Antibody Fv variants against a helical site on an ABM domain

The site on this ABM domain-containing protein from Acetobacteraceae is a helical surface where aspartates and arginines lie among leucines and methionines. A binder has to cover the greasy side chains while giving any charge it buries a partner in place of water. All structures and binding outcomes here are computed predictions, and none comes from an assay.

Target sequence: MFIAMNRFKVRPDSEDMFLARWLDREVSLCGVPGFVAIRFMKGDVYETYILYASETTWVSREAFDDWKQSDVFRTAHRTAGQGEMLTIERRESNGFEVLKTVSALS

Starting Fv: VH: QVQLQESGPGLVKPSQTLSLTCSFSGFSSSKSGLNGGWIRQPSGKGLEWLAHIDQLDRKHYNPSLKSRLTISKDTSKNQVSLKITSVTAADTAVYFCAHINFAFGNLDYWGQGTLVTVSS VL: DIQMTQSTSSLSASVGDRVTITCRASQSIYNYLNWYQQKPGKAVKLLIYYADVLESGVPSRFSGSGSGTDYTLTISSLQQEDFATYFCQQGYTYEFTFGQGTKLEIK

Co-folded model of the target and the binder:
Amino acid sequence: MFIAMNRFKVRPDSEDMFLARWLDREVSLCGVPGFVAIRFMKGDVYETYILYASETTWVSREAFDDWKQSDVFRTAHRTAGQGEMLTIERRESNGFEVLKTVSALS
Amino acid sequence: QVQLQESGPGLVKPSQTLSLTCSFSGFSSSKSGLNGGWIRQPSGKGLEWLAHIDQLDRKHYNPSLKSRLTISKDTSKNQVSLKITSVTAADTAVYFCAHINFAFGNLDYWGQGTLVTVSS
Amino acid sequence: DIQMTQSTSSLSASVGDRVTITCRASQSIYNYLNWYQQKPGKAVKLLIYYADVLESGVPSRFSGSGSGTDYTLTISSLQQEDFATYFCQQGYTYEFTFGQGTKLEIK
Repeated sequence: MFIAMNRFKVRPDSEDMFLARWLDREVSLCGVPGFVAIRFMKGDVYETYILYASETTWVSREAFDDWKQSDVFRTAHRTAGQGEMLTIERRESNGFEVLKTVSALS
Repeated sequence: QVQLQESGPGLVKPSQTLSLTCSFSGFSSSKSGLNGGWIRQPSGKGLEWLAHIDQLDRKHYNPSLKSRLTISKDTSKNQVSLKITSVTAADTAVYFCAHINFAFGNLDYWGQGTLVTVSS
Repeated sequence: DIQMTQSTSSLSASVGDRVTITCRASQSIYNYLNWYQQKPGKAVKLLIYYADVLESGVPSRFSGSGSGTDYTLTISSLQQEDFATYFCQQGYTYEFTFGQGTKLEIK
């Protein structure tokens, strides 16, 4: 299982536009091979930015890599290079292989 | 089929409050919340954005009119409403509601418009 | 706020002509530029969004181009139904602003 995370340091005066654009993005992950789930999350508020993150869960790194090379991805991320307008810096992107999961019912 | 329909008074007296309602139909409820906005056009003039509300109920107003404007929505009725207080003859216009796609900042569906005249 | 300027308020053209309508922003708007068609008694119609993306159901004779502050709507071969008023609009900020409109009239 593989988790891809993006972190956004959103300018406080741009938070509403950032949220509106992100939530209206026409990317559909439903039906993409190997996609499991996506979470969009608000983090802590700092003096110069508000932290936001997206977390996508995939059955494997290979499934994630295949999606990143797809036309669906390119179309959906056409505006991604505009990040400096709503954020204080380019988004931070990291991938993680899940080594262990502990659930409340275990 | 996506449809937007404005409803409003047609005639309003000066100093009164203008109330407008937009009914949305034909939208998929599973994809996104109700994103709506209001635009007006005085006779023979250009388009002026008034206000919009997004799926998280965040509201934004034209700064020149902000003190007189209130936008709200009723998700259970698929309606977006606008109030303009203390109207004058300068508020006479055709009023449009529209659906907004904030990913690109566009107004992808519009109503037919409703004429509101402010006159004694 | 961001001012949108359509320098031509009206244009006369004939069926079959190639027509170009320009729009200028007072600052860079990073392709958040949309084009609309308005006809009397009809709902306003989105034609082009994000500077150059054709809206679904819009004829391919319509196209958009430009970047930065300068944007263009082109109709490659004018049809009878294309006589209307065309507006540009920036969606870069929450304070949506429109150009003054360009009325396309039959010659």

Numbering runs sequentially along each chain and follows no antibody scheme. Binder residues carry VH or VL, and all others belong to the target. Each candidate is built on and compared with the baseline, the best design so far.

Candidate 1 makes VH L56I and VH R58Y in CDR-H2. The leucine touches L23, while the arginine lies against D16 and L19 and forms a salt bridge to D16. With both edits present, predicted binding holds about level, and the baseline stays. The Fv sits differently, with the isoleucine against E84 and the tyrosine touching R11 and hydrogen bonding to D13. The tie therefore says little about how either edit suits the original pose.

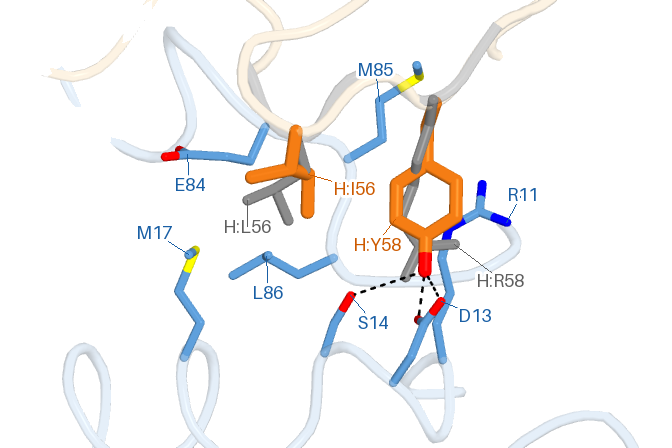
VH L56I and VH R58Y near R11, D13 and E84, with the old binder laid onto the new pose, old side chains gray, new ones orange and target residues blue. Only one of the repeated predictions is pictured each time, with dashes for its possible hydrogen bonds; only those that persist from model to model count as bonds in the text.

Candidate 2 makes VL G91Q in CDR-L3, where the glycine backbone hydrogen bonds to R21. Per the model, binding moves sharply downward. No reliable pose emerges, but the loop may lack room for a side chain here or need glycine's backbone flexibility.

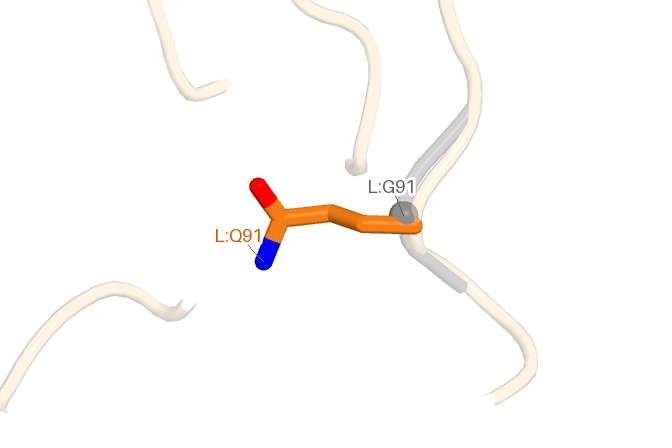
VL G91Q laid onto the baseline pose, with no target residue close enough to draw.

Candidate 3 makes VH F102L in CDR-H3. The phenylalanine rests against A20 and D24, and its backbone hydrogen bonds to D24. Quick pass: the edit seems to hurt predicted binding badly. The Fv cannot be placed with confidence. Since leucine is also hydrophobic, the ring's size and flat face probably matter.

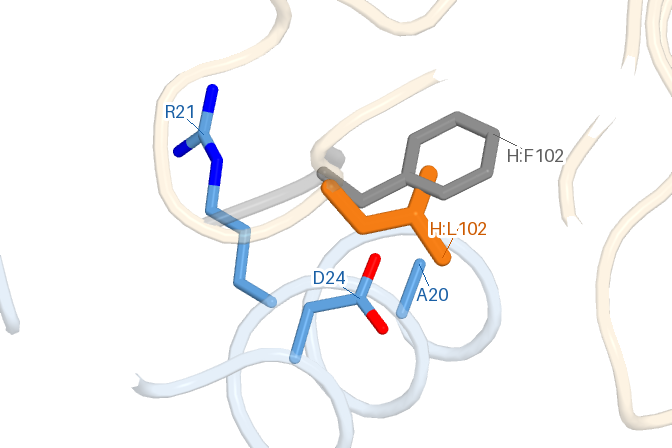
VH F102L laid onto the baseline pose, beside A20, R21 and D24.

Candidate 4 makes VL Y92F and VL T93Y in CDR-L3. The tyrosine backbone hydrogen bonds to R21, and the threonine grazes M17 and R21. The computed effect on binding is roughly neutral, so neither is kept. VL F92 retains the bond and lies against R21 and M85, while VL Y93 only skims M17. VL Y32 gains contact with Q82 and VL Y94 loses its bond to the D16 backbone, changes that may cancel.

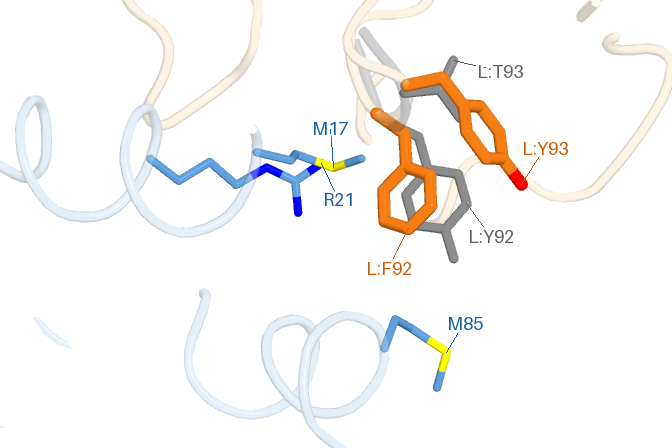
VL Y92F and VL T93Y with M17, R21 and M85.

Candidate 5 makes VL Y92L, replacing the same tyrosine whose backbone meets R21. With leucine present, the predicted grip stays about the same, and the baseline stands. The bond survives, and VL Y32 again reaches Q82. A contact made through the main chain plausibly explains the tolerance for different side chains.

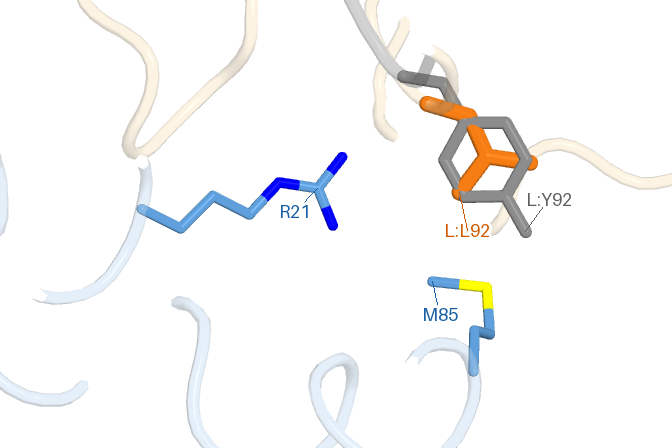
VL Y92L with R21 and M85.

Candidate 6 makes VH A103F in CDR-H3, where alanine sits against D24 and R25. Modelled binding falls below the baseline. The pose is uncertain, though a phenyl ring may well crowd a space that suits a methyl group.

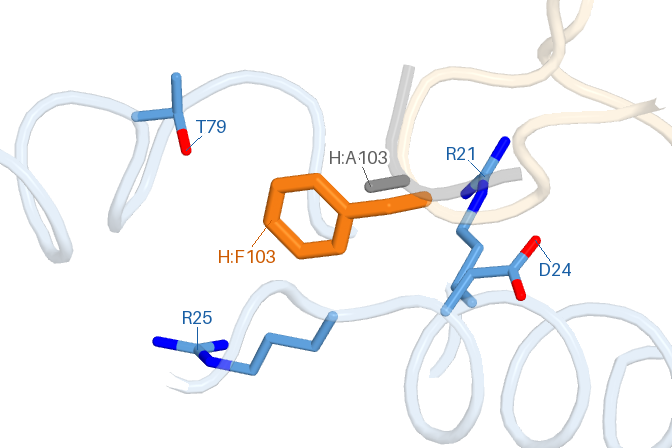
VH A103F with R21, D24, R25 and T79.

Candidate 7 makes VH K31T in CDR-H1 and VL V53I in CDR-L2. The lysine has no consistent target contact, and the valine just brushes R78. At a quick look, the pair seems to help predicted binding, and it becomes the baseline. The isoleucine now rests against R78 and the threonine grazes V27, although VH Q55 leaves L23 and VH H60 lets go of D16. Better cover for the arginine's aliphatic stem is a plausible reason, but neither edit is tested alone.

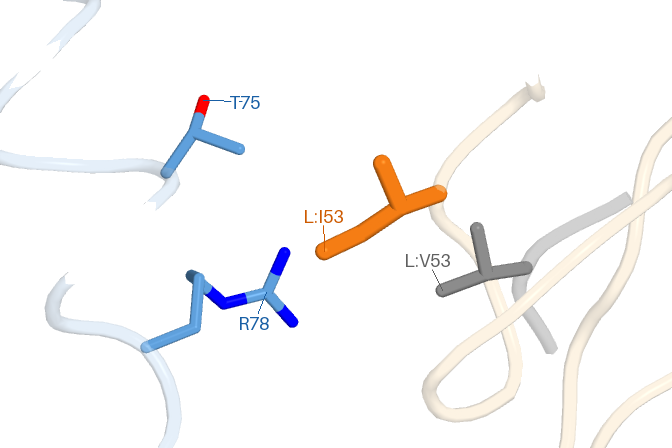
VL V53I with T75 and R78.

Candidate 8 makes VL Y94H in CDR-L3. The tyrosine lies against D16 and M17 and hydrogen bonds to their backbone. The predicted effect on binding is strongly detrimental. No dependable pose results, and the smaller, more polar ring may be a poor partner for M17.

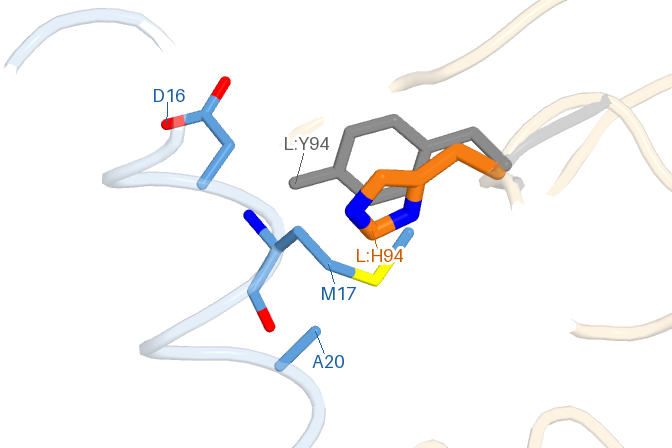
VL Y94H laid onto the baseline pose, beside D16, M17 and A20.

Candidate 9 makes VH Q55Y in CDR-H2, where glutamine hydrogen bonds to D24. With this edit in place, the binder's hold is expected to loosen greatly. The new contacts are unresolved. A bulky, rigid ring probably cannot present a donor to D24 where the flexible amide does.

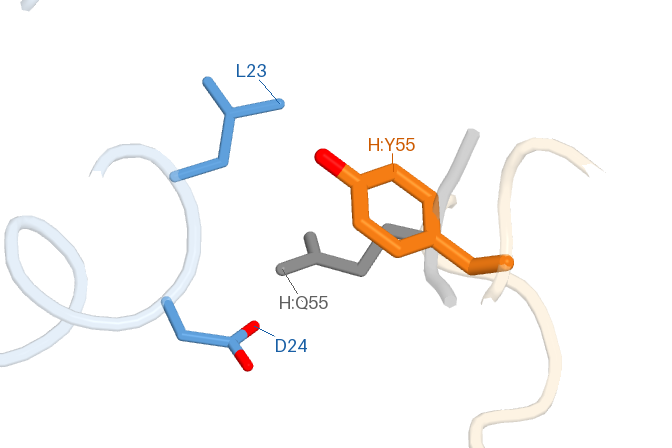
VH Q55Y with L23 and D24.

Candidate 10 makes VH N101Y in CDR-H3 together with VL Y94N. The asparagine being replaced grazes D24, and the tyrosine touches and hydrogen bonds to D16 and M17. Per the model, binding moves downward, with no settled pose. Added bulk near D24 or lost cover over M17 could be responsible, and the two cannot be separated.

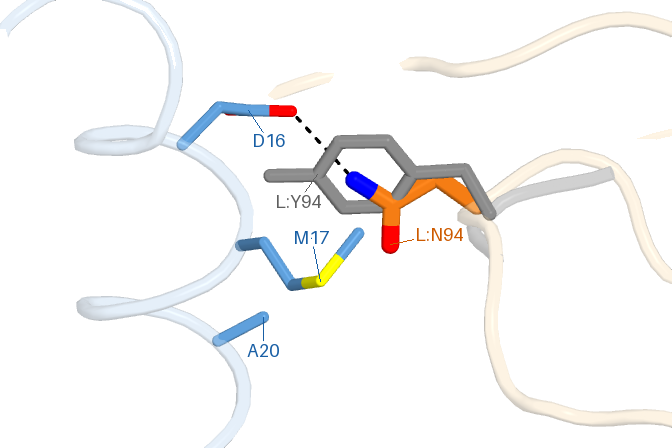
VL Y94N with D16, M17 and A20.

Candidate 11 makes VL Y32F in CDR-L1 and VL G91N. The tyrosine contacts R21, T79 and Q82, and the glycine backbone bonds to R21. Quick pass: the pair seems very damaging to predicted binding. Placement of the Fv becomes unreliable. Either the missing hydroxyl or the added side chain could disturb the fit around R21.

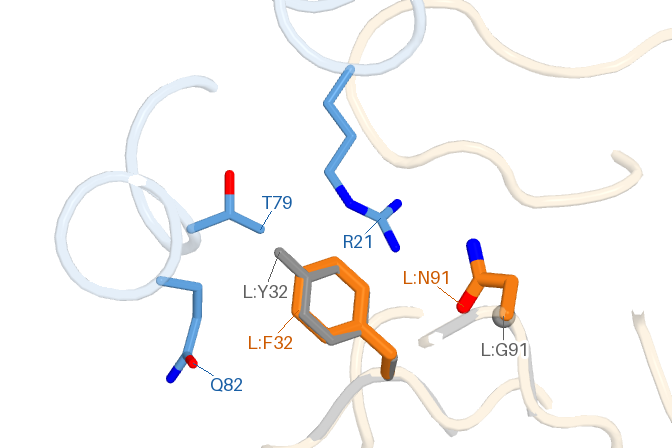
VL Y32F and VL G91N laid onto the baseline pose, beside R21, T79 and Q82.

Candidate 12 makes VL G91E, putting an acid at the position whose backbone bonds to R21. The computed effect on binding is severely unfavorable. There is no trustworthy pose to support a salt bridge. Glutamine fares similarly, which suggests that space or loop shape matters more here than charge.

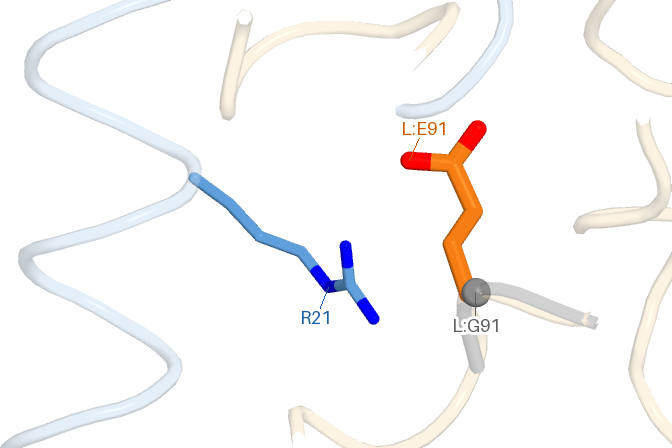
VL G91E laid onto the baseline pose, beside R21.

Candidate 13 makes VH L56K and VL I53E. In the baseline, the leucine touches L19 and L23, and the isoleucine touches R78. Provided both edits are present, the modelled hold loosens sharply, and the pose is in doubt. Each puts a charge at a packing contact, probably at a cost in desolvation, but their shares are unknown.

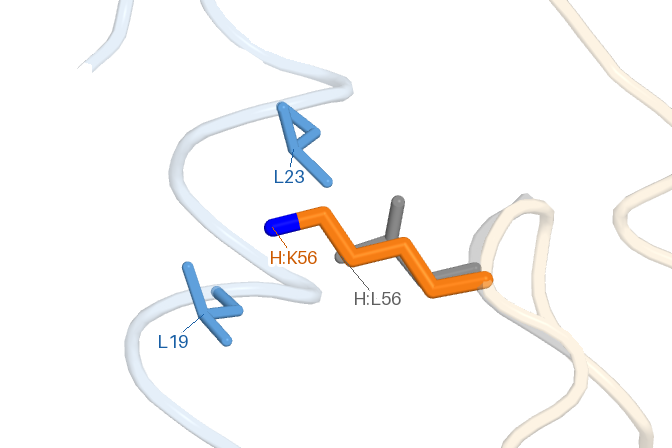
VH L56K laid onto the baseline pose, beside L19 and L23.

Candidate 14 makes VL Y32Q, replacing the ring that spans R21, T79 and Q82. Predicted binding drops far below the baseline. The model finds no convincing arrangement, and glutamine probably lacks the broad face needed to bridge these residues.

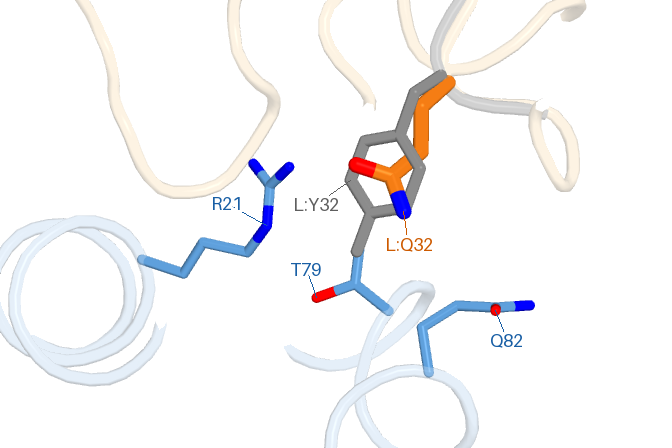
VL Y32Q laid onto the baseline pose, beside R21, T79 and Q82.

Candidate 15 makes VL Y94L, at the tyrosine that touches D16 and M17 and bonds to their backbone. On a quick read, it seems to help predicted binding greatly, and it joins the baseline. Leucine gives up the hydrogen bonds but still lies against both residues, while VH Q55 regains contact with L23 and VH H60 with D16. Set beside the histidine and asparagine candidates, this suggests that a compact nonpolar fit counts for more here than hydrogen bonding.

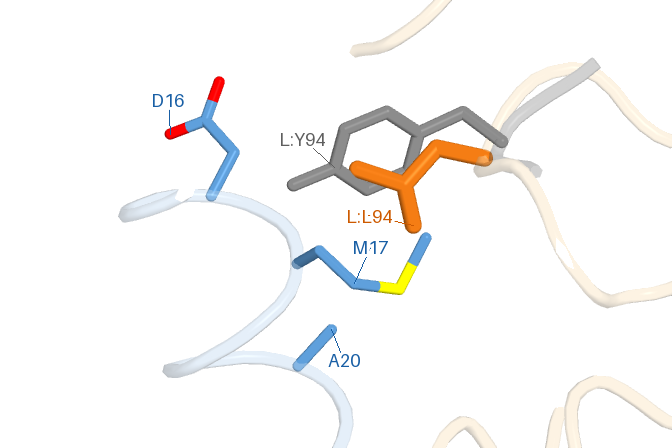
VL Y94L with D16, M17 and A20.

Candidate 16 makes VL Y30N in CDR-L1, where tyrosine leans on Q82 and M85. The effect on predicted binding is favorable, and the edit is carried forward. A backbone hydrogen bond to Q82 replaces the ring's contacts, and VH H60 again parts from D16. The smaller residue may let the loop approach Q82 more closely.

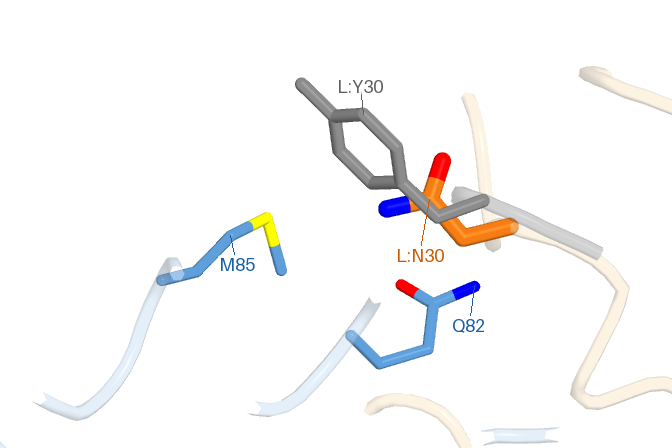
VL Y30N with Q82 and M85.

Candidate 17 makes VH L56W, at the leucine touching L19 and L23. With tryptophan present, the hold is predicted to loosen greatly, so the baseline stays. The indole reaches L23 but not L19, and VH F102 loses a backbone hydrogen bond to R21. The large ring probably fits this patch poorly and shifts the neighboring loop.

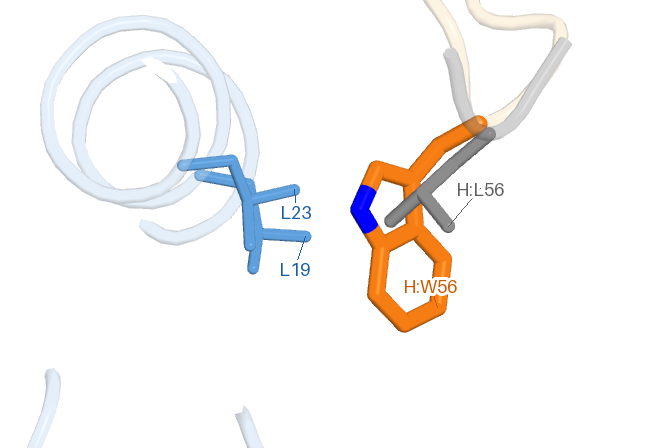
VH L56W with L19 and L23.

The best design overall is candidate 16, carrying VH K31T, VL Y30N, VL V53I and VL Y94L. Its predicted binding is far better than that of the starting Fv, and its interface is modelled with confidence.

Final Fv: VH: QVQLQESGPGLVKPSQTLSLTCSFSGFSSSTSGLNGGWIRQPSGKGLEWLAHIDQLDRKHYNPSLKSRLTISKDTSKNQVSLKITSVTAADTAVYFCAHINFAFGNLDYWGQGTLVTVSS VL: DIQMTQSTSSLSASVGDRVTITCRASQSINNYLNWYQQKPGKAVKLLIYYADILESGVPSRFSGSGSGTDYTLTISSLQQEDFATYFCQQGYTLEFTFGQGTKLEIK

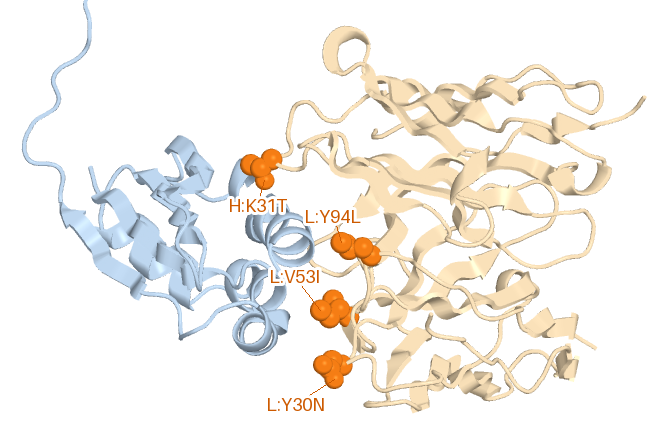
The whole final complex, with the target pale blue, the binder pale orange and the side chains that differ from the start as orange spheres.

The predictions favor a binder that surrounds R21 and D24 with hydrogen bonds. R21 meets VL Y32 and the backbones of VL G91, VL Y92 and VH F102, while D24 meets VH N35, VH Q55 and the VH F102 backbone. Around this center they favor glycine at VL 91, alanine at VH 103, glutamine at VH 55 and aromatic rings at VH 102 and VL 32. VL 92 also accepts leucine or phenylalanine.

Farther out, the modelled salt bridges from VH R58 to D16 and from VL D52 to R78 sit beside medium-sized aliphatic residues. Leucine at VL 94, against D16 and M17, has the clearest support. Leucine at VH 56 suits L19 and L23, and isoleucine at VL 53 covers T75 and R78, though it shares its credit with threonine at VH 31. Near Q82, asparagine is preferred to tyrosine at VL 30.

The predictions argue against adding a side chain at VL 91, placing large rings at VH 55, VH 56 or VH 103, removing the central aromatics, or putting small polar residues at VL 94. They also disfavor charges at VH 56 and VL 53, at least in combination.